Substitutions in a nanobody against bovine uteroglobin

The target is uteroglobin from Bos taurus, a small secreted helical protein. The site lies mostly on helices from both ends of the chain and mixes hydrophobic, polar and charged side chains.

Target sequence: EVCPSLLYVLGNLIAGTPSSFEATLEPFSPDEDMKEATSQLKTLVDTLSPKAKDSMLELMMKIIQSPECA

Starting nanobody (VHH): QVQLQESGGGLVQAGGSLRLSCTTSGRTDSIIIISWFRQAPGEEREFVGAIIRSSGRTDYADSVKGRFTISRDNAKNTFYLQMNSLKTEDTAVYYCAALAPGEPPKAGSLFYWGQGTQVTVSS

The two are predicted to dock like this:
Amino acid sequence: EVCPSLLYVLGNLIAGTPSSFEATLEPFSPDEDMKEATSQLKTLVDTLSPKAKDSMLELMMKIIQSPECA
Amino acid sequence: QVQLQESGGGLVQAGGSLRLSCTTSGRTDSIIIISWFRQAPGEEREFVGAIIRSSGRTDYADSVKGRFTISRDNAKNTFYLQMNSLKTEDTAVYYCAALAPGEPPKAGSLFYWGQGTQVTVSS
């Protein structure tokens, strides 16, 4: 299923380290441009306030409720 | 890296209450969400509710909203599922599960899972 992999990637984006996030992408064989873009995205996400990160996790909780993702 | 153990299951009459515990160990500071699921014989696993460890925010399946409450005790690395106004339909094995960043527990898995605890609601 796509949902488990995507939610795992998102969890690492929000609360993981740069290395743990990068590792979640390896099964999808990202090219160099994809790796650079997602590294820049991780850097930006790491600058978000704690409140913003908590809000993103709350949204993840709602996604996890989906029967297709459970 | 994260281990979970459920406890507190048992037999209870309809209308009664029961509190389940989920004790976590290992890299517990990496846990971002604790979820409760349940599974009745011959059925698919069903989401019950979840809590964000950092904020304490919770959400619940419609079937249990208003009856079940998830809470935490950070000092004991323990999460609770308070189940009130129990119905026979709530009979199931209840599992707690942790979403934690880092290496996944196994390929394709979203959560680290506990072993489950049986809850039986009699009429």
């Amino acid at each position: 299923e796509v949902c488990p992999s995507l939610l795992y990637v998102l969890g690492n984006l929000i609360a993981g380290t740069p290395s743990s996030f990068e590792a979640t992408l390896e099964p999808f064989s990202p090219d160099e441009d994809m790796k650079e873009a997602t590294s820049q995205l991780k850097t930006l996400v790491d600058t978000l306030s704690p409140k913003a990160k908590d809000s993103m996790l709350e949204l993840m909780m709602k996604i996890i409720q989906s029967p297709e993702c459970a | 890296q994260v281990q979970l153990q459920e406890s507190g299951g048992g037999l209870v009459q309809a209308g009664g209450s029961l509190r389940l515990s989920c004790t976590t160990s290992g890299r517990t500071d990496s846990i971002i969400i604790i979820s409760w699921f349940r599974q009745a014989p011959g059925e698919e696993r069903e989401f019950v509710g979840a809590i964000i460890r950092s904020s304490g925010r919770t959400d619940y399946a419609d079937s249990v909203k208003g009856r079940f409450t998830i809470s935490r005790d950070n000092a004991k690395n323990t999460f609770y599922l308070q189940m009130n106004s129990l119905k026979t339909e709530d009979t199931a094995v209840y599992y707690c599960a942790a979403l934690a960043p880092g290496e996944p527990p196994k390929a394709g898995s979203l959560f680290y899972w506990g072993q489950g605890t049986q809850v039986t609601v009699s009429s």

All structures and outcomes here are computed, so "likely to bind" describes the quality of a predicted interface that no experiment has checked. Numbering is sequential along each chain, with no antibody scheme. Each round modifies the running best.

Round 1. F111L trades an aromatic ring in CDR3 for a smaller aliphatic side chain. The starting design has no reliable pose, so F111 has no assignable partners. By the model, binding is just as unlikely as before. The variant cannot be placed either, and the start remains the running best.

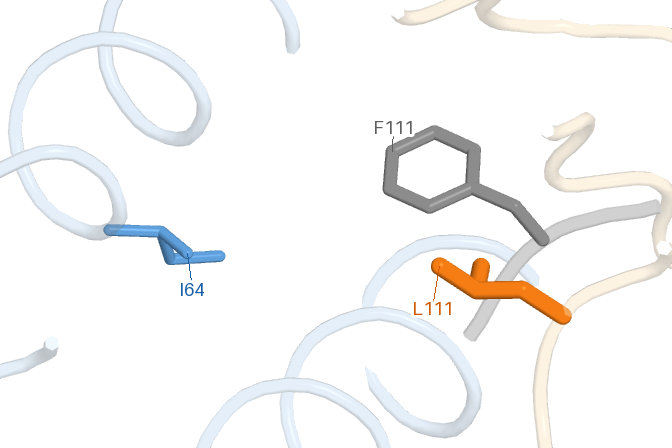
F111L near target I64, with the old side chain gray, the new one orange and target residues blue. Here and below, any dashes link polar atoms that lie close in one sampled model; the discussion ignores those that don't recur across predictions.

Round 2. I52F+L99N puts a ring in CDR2 and an amide in CDR3, replacing aliphatic residues whose contacts are unknown. The pair leaves the predicted chance of binding equally poor. No trustworthy pose emerges, and both substitutions are dropped.

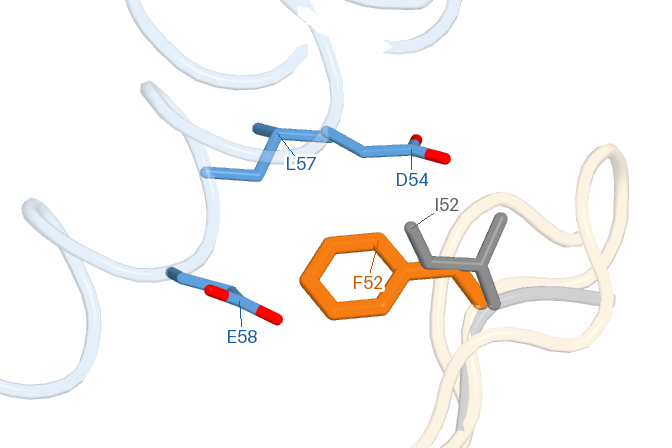
I52F with target D54, L57 and E58, the old binder overlaid on the new pose.

Round 3. S54R adds a long, positive side chain to CDR2, where the serine has no established partner. The model finds this no more likely to bind. With the docking still uncertain, serine stays.

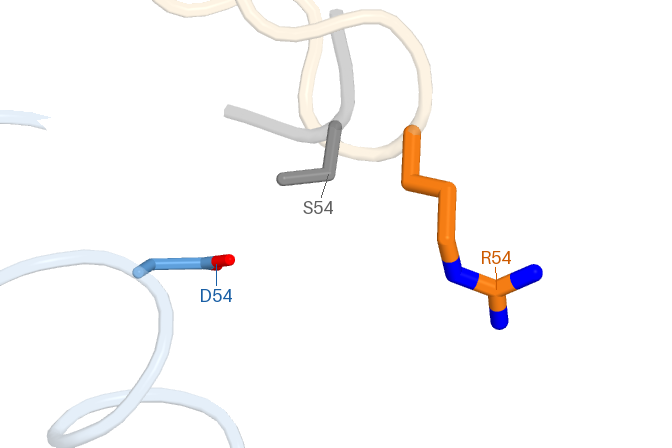
S54R beside target D54.

Round 4. S54K replaces the same unplaced serine with lysine. Predicted binding remains as unlikely as at the start, so this too is discarded. Neither basic residue settles the pose, suggesting that positive charge here is not enough.

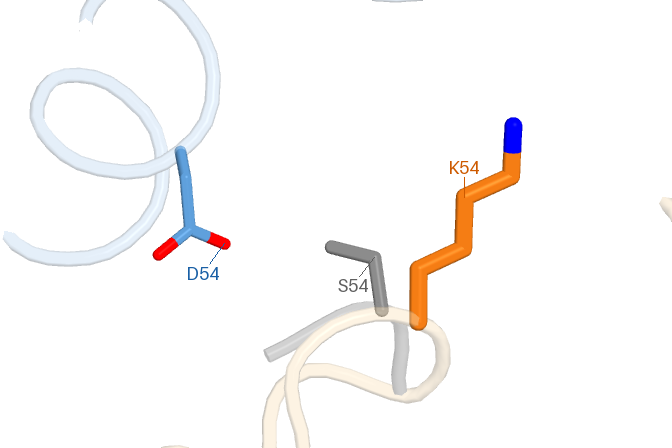
S54K beside target D54.

Round 5. P101T replaces a CDR3 proline, also without defined contacts, with threonine. This design is more likely to bind, by the model, and becomes the running best. It has a credible pose, with T101 resting against target N12, A15 and G16. Removing proline's backbone constraint may let the loop fit against the end of that helix.

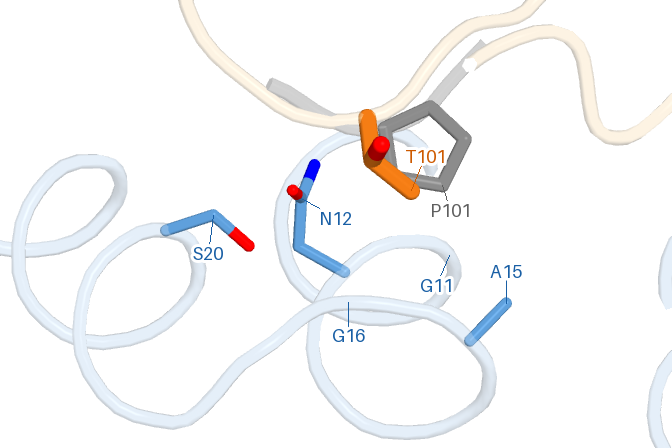
P101T among target G11, N12, A15, G16 and S20.

Round 6. G102Q adds a side chain to a CDR3 glycine whose backbone hydrogen-bonds to target Y8 and N12. The modelled likelihood of binding hardly moves. Q102 keeps only the Y8 bond, while binder P104 gains contact with target A23 and T24. Loss and gain may cancel, and glycine is retained.

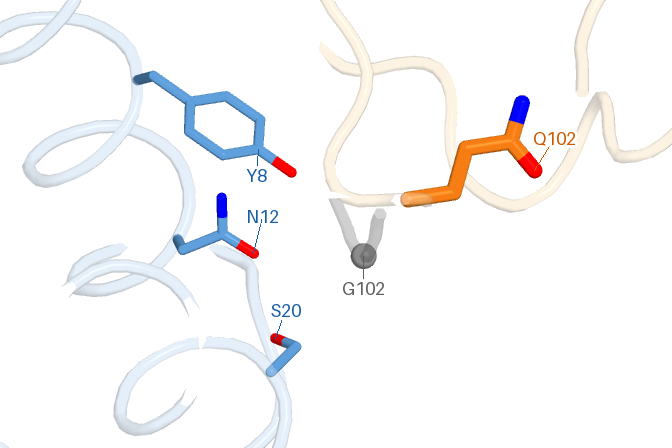
G102Q with target Y8, N12 and S20.

Round 7. R57S removes a CDR2 arginine that forms a salt bridge with target E58. The variant is about as likely to bind, by the model, and is not kept. Serine hydrogen-bonds to E58 and lies against it, and binder P105 picks up target Y8, which may together offset the lost charge pair.

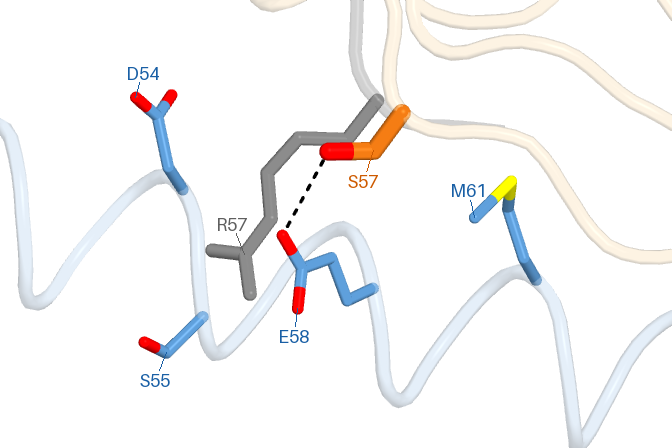
R57S with target D54, S55, E58 and M61.

Round 8. E103V+P104Y changes two CDR3 neighbours: E103 only grazes target Y8, while P104 sits against it. The model sees little difference in the chance of binding. However, it can no longer place the nanobody reliably, so contacts cannot explain the tie. Neither substitution goes forward.

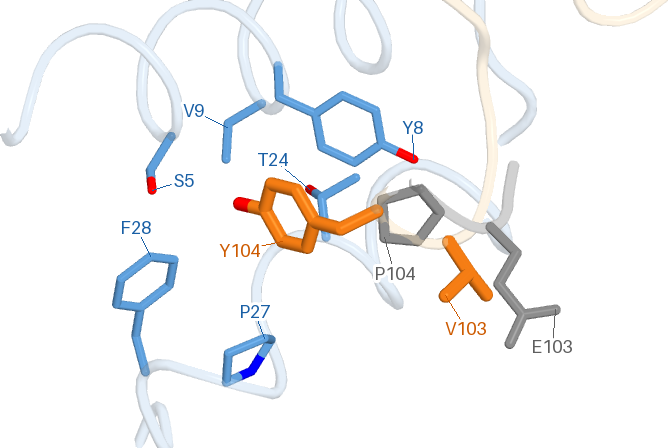
E103V+P104Y with target S5, Y8, V9, T24, P27 and F28.

Round 9. R57K keeps the positive charge of the arginine paired with target E58 but changes its shape. Binding becomes slightly more likely in the prediction, and K57 joins the running best. Lysine forms salt bridges with both target D54 and E58 and leans on E58. Its compact, charged tip probably fits well between these acids, one helical turn apart.

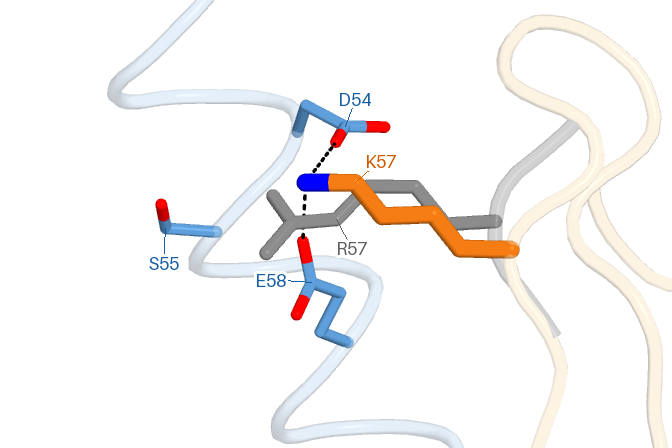
R57K with target D54, S55 and E58.

Round 10. T101V swaps a hydroxyl for a methyl on the CDR3 residue now touching target A15 and G16. By the model, the design is about equally likely to bind, so threonine stays. Valine touches both, plus N12, which suggests the hydroxyl is dispensable. Elsewhere, binder I32 loses target A15 and L57, and binder K57 loses its bridge to D54.

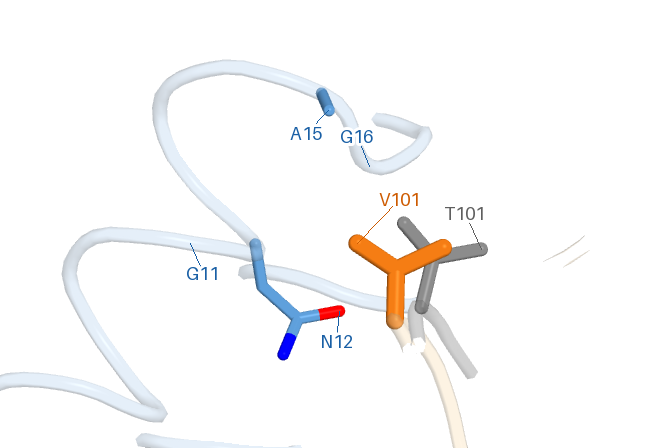
T101V with target G11, N12, A15 and G16.

Round 11. D59Q+L110W alters two loops. In CDR2, D59 forms a salt bridge with target K62 and a hydrogen bond with Q65; in CDR3, L110 touches target P4, L7 and Y8. The result is far more likely to bind, by the model, and both substitutions are carried forward. Q59 gives up the salt bridge, keeps the Q65 bond and meets target M61. W110 covers target P4, S5 and Y8, while binder L99 gains target L7 and binder F111 gains P4. Broader nonpolar packing is a plausible cause, but the credit cannot be split between the two.

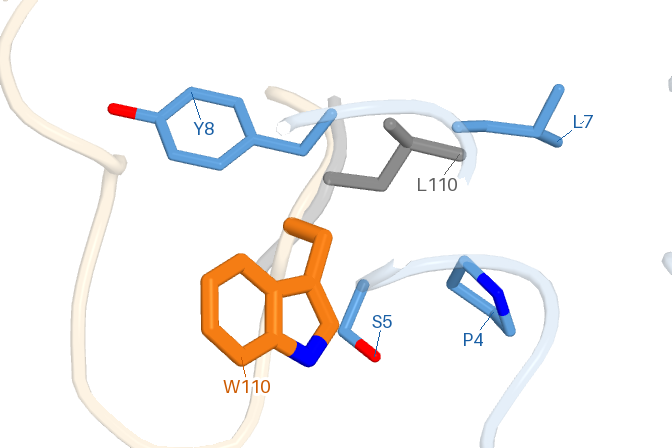
L110W against target P4, S5, L7 and Y8.

Round 12. Q59D+F111L restores aspartate where Q59 contacts target M61 and Q65, and removes the ring lying on target P4 and L7. The model rates this far less likely to bind, and the running best stands. D59 keeps both partners and regains K62, but L111 has no stable contact. Binder I33 loses target M61, and binder S55 and K57 lose their bonds to D54, although binder F37 gains target I64 and W110 gains target C3 and a bond to the P4 backbone. The missing ring could be responsible, but the aspartate may contribute too.

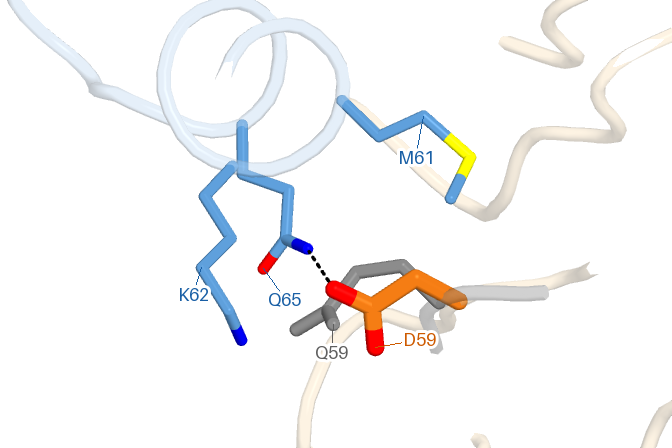
Q59D with target M61, K62 and Q65.

Round 13. K57R returns arginine to the spot where lysine both nestles against and forms salt bridges with target D54 and E58. Predicted binding is less likely, so lysine is kept. Arginine makes both bridges but lies closely against only E58. Since the charge is unchanged, the bulkier guanidinium presumably fits less well.

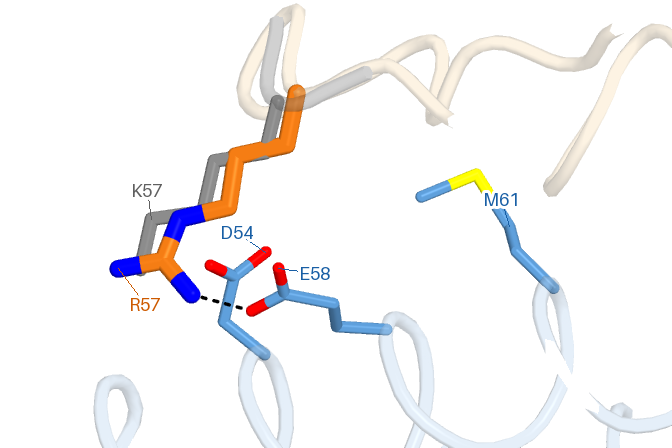
K57R with target D54, E58 and M61.

Round 14. A50I enlarges a CDR2 alanine that touches target M61. This makes the nanobody far less likely to bind, by the model, and is rejected. No dependable pose remains. A branched side chain probably has no room where a methyl already reaches the target helix.

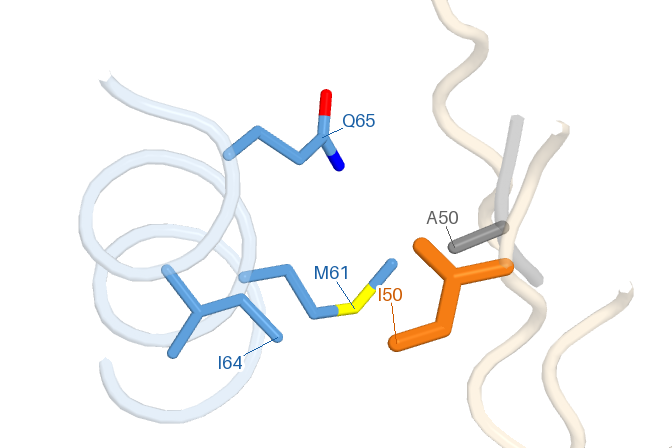
A50I with target M61, I64 and Q65.

Round 15. I34V shortens a CDR1 residue that has no persistent target contact. The computed chance of binding is essentially unchanged. Valine makes no lasting contact either, as expected of a position outside the interface, and isoleucine remains.

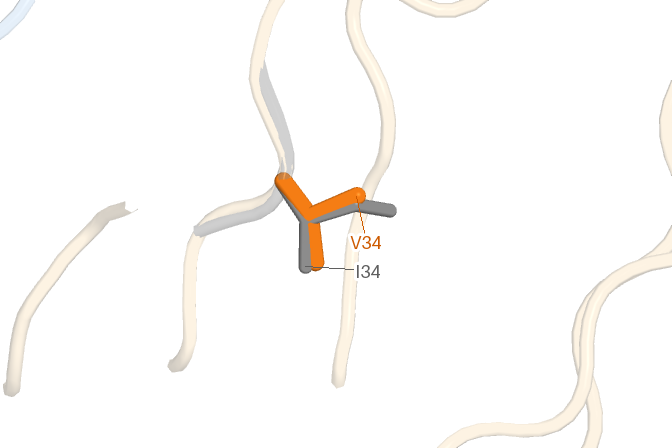
I34V, with no target residue near enough to draw.

Round 16. S55N puts an amide in place of the CDR2 serine that hydrogen-bonds to target D54. Binding is about as likely as before, according to the model, and serine stays. Asparagine preserves that bond, which may explain the tolerance. Binder W110 adds a hydrogen bond to target E1, while K57 loses its D54 bridge and L99 loses target L7.

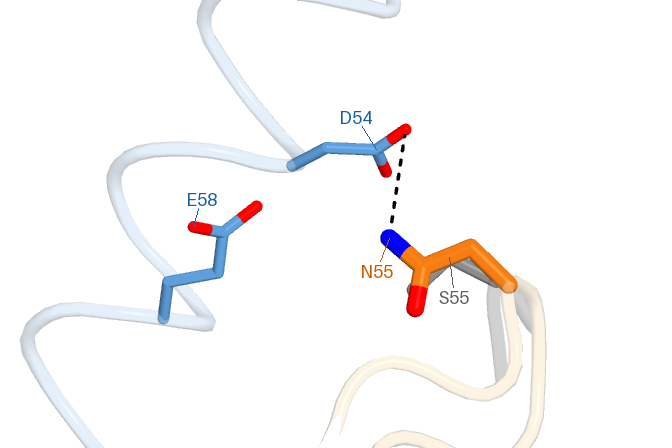
S55N with target D54 and E58.

Round 17. S55Y replaces that same D54-bonded serine with a large aromatic residue. The model judges the variant less likely to bind, and it is set aside. Tyrosine lies on target D54 and hydrogen-bonds to its backbone and to E58. Binder K57 now touches target M61 but loses both salt bridges, and L99 again loses L7. Tyrosine seems to displace lysine from the acidic pair, whereas asparagine leaves the E58 bridge intact.

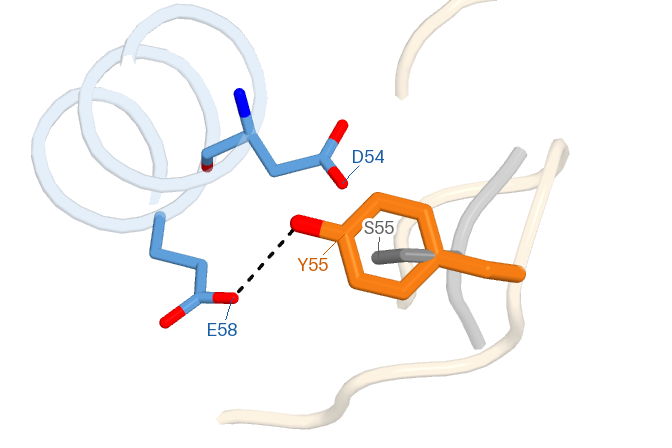
S55Y with target D54 and E58.

Round 18. F111Y adds a hydroxyl to the CDR3 ring that contacts target P4 and L7. By the model, this is more likely to bind, and it becomes the running best. Y111 keeps P4, gives up L7 and hydrogen-bonds to the backbone of target C69. The benefit probably comes from that bond, which lets one side chain engage both ends of the target chain.

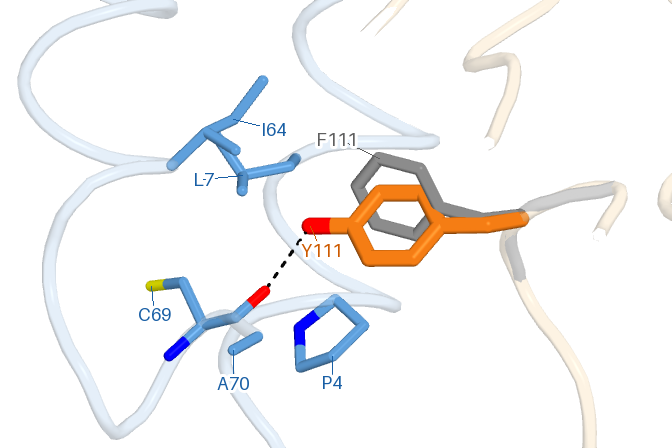
F111Y with target P4, L7, I64, C69 and A70.

Round 19. I32L moves the branch point of a CDR1 side chain that sits against target G11, A15 and L57. The design comes out less likely to bind in the prediction, so isoleucine is retained. Leucine has the same partners, so its own contacts do not explain the drop. Binder S55 and K57 lose their bonds to target D54 and Y111 loses target P4, while the backbone of binder Y60 gains a bond to target Q65. The altered shape may shift the whole nanobody a little.

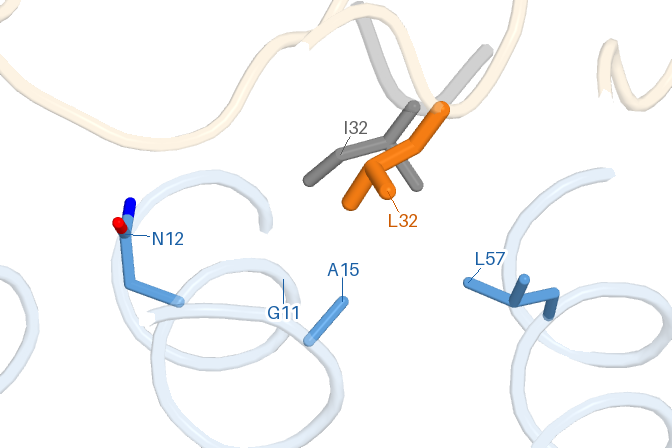
I32L with target G11, N12, A15 and L57.

The best design overall comes from round 18 and carries R57K+D59Q+P101T+L110W+F111Y. By the model it is far more likely to bind than the start, though confidence in its interface is only moderate.

Final sequence: QVQLQESGGGLVQAGGSLRLSCTTSGRTDSIIIISWFRQAPGEEREFVGAIIRSSGKTQYADSVKGRFTISRDNAKNTFYLQMNSLKTEDTAVYYCAALATGEPPKAGSWYYWGQGTQVTVSS

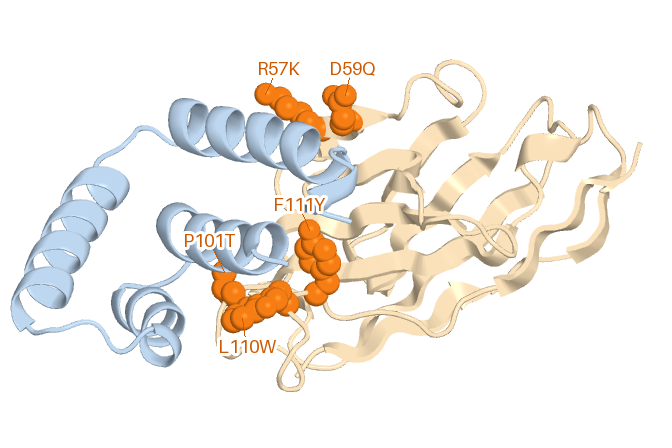
The final complex, with the target pale blue, the binder pale orange and side chains that differ from the start as orange spheres.

Along the target's first helix, the predictions favor hydrophobic and aromatic CDR3 residues. Binder L99, P104, W110 and Y111 together cover target P4, S5, L7 and Y8, and the tyrosine also bonds to the C69 backbone. Binder position 101 suits a small branched residue, threonine or valine, rather than proline.

On the target's later helix, they favor a nonpolar centre with polar edges. Binder I33, F47, A50 and I52 surround the patch formed by target L57, M60, M61 and I64, while I32 spans both helices. The acidic target pair D54 and E58 is best served by lysine at binder position 57, with a small hydrogen-bonding residue at 55. Glutamine at 59 meets target M61 and Q65, though its predicted benefit is never separated from changes in CDR3.

The predictions argue against bulk at binder positions 50 and 55, leucine at 32, arginine in place of K57, and Q59D+F111L together. Even a conservative substitution can keep its local partners and still disturb contacts across the interface.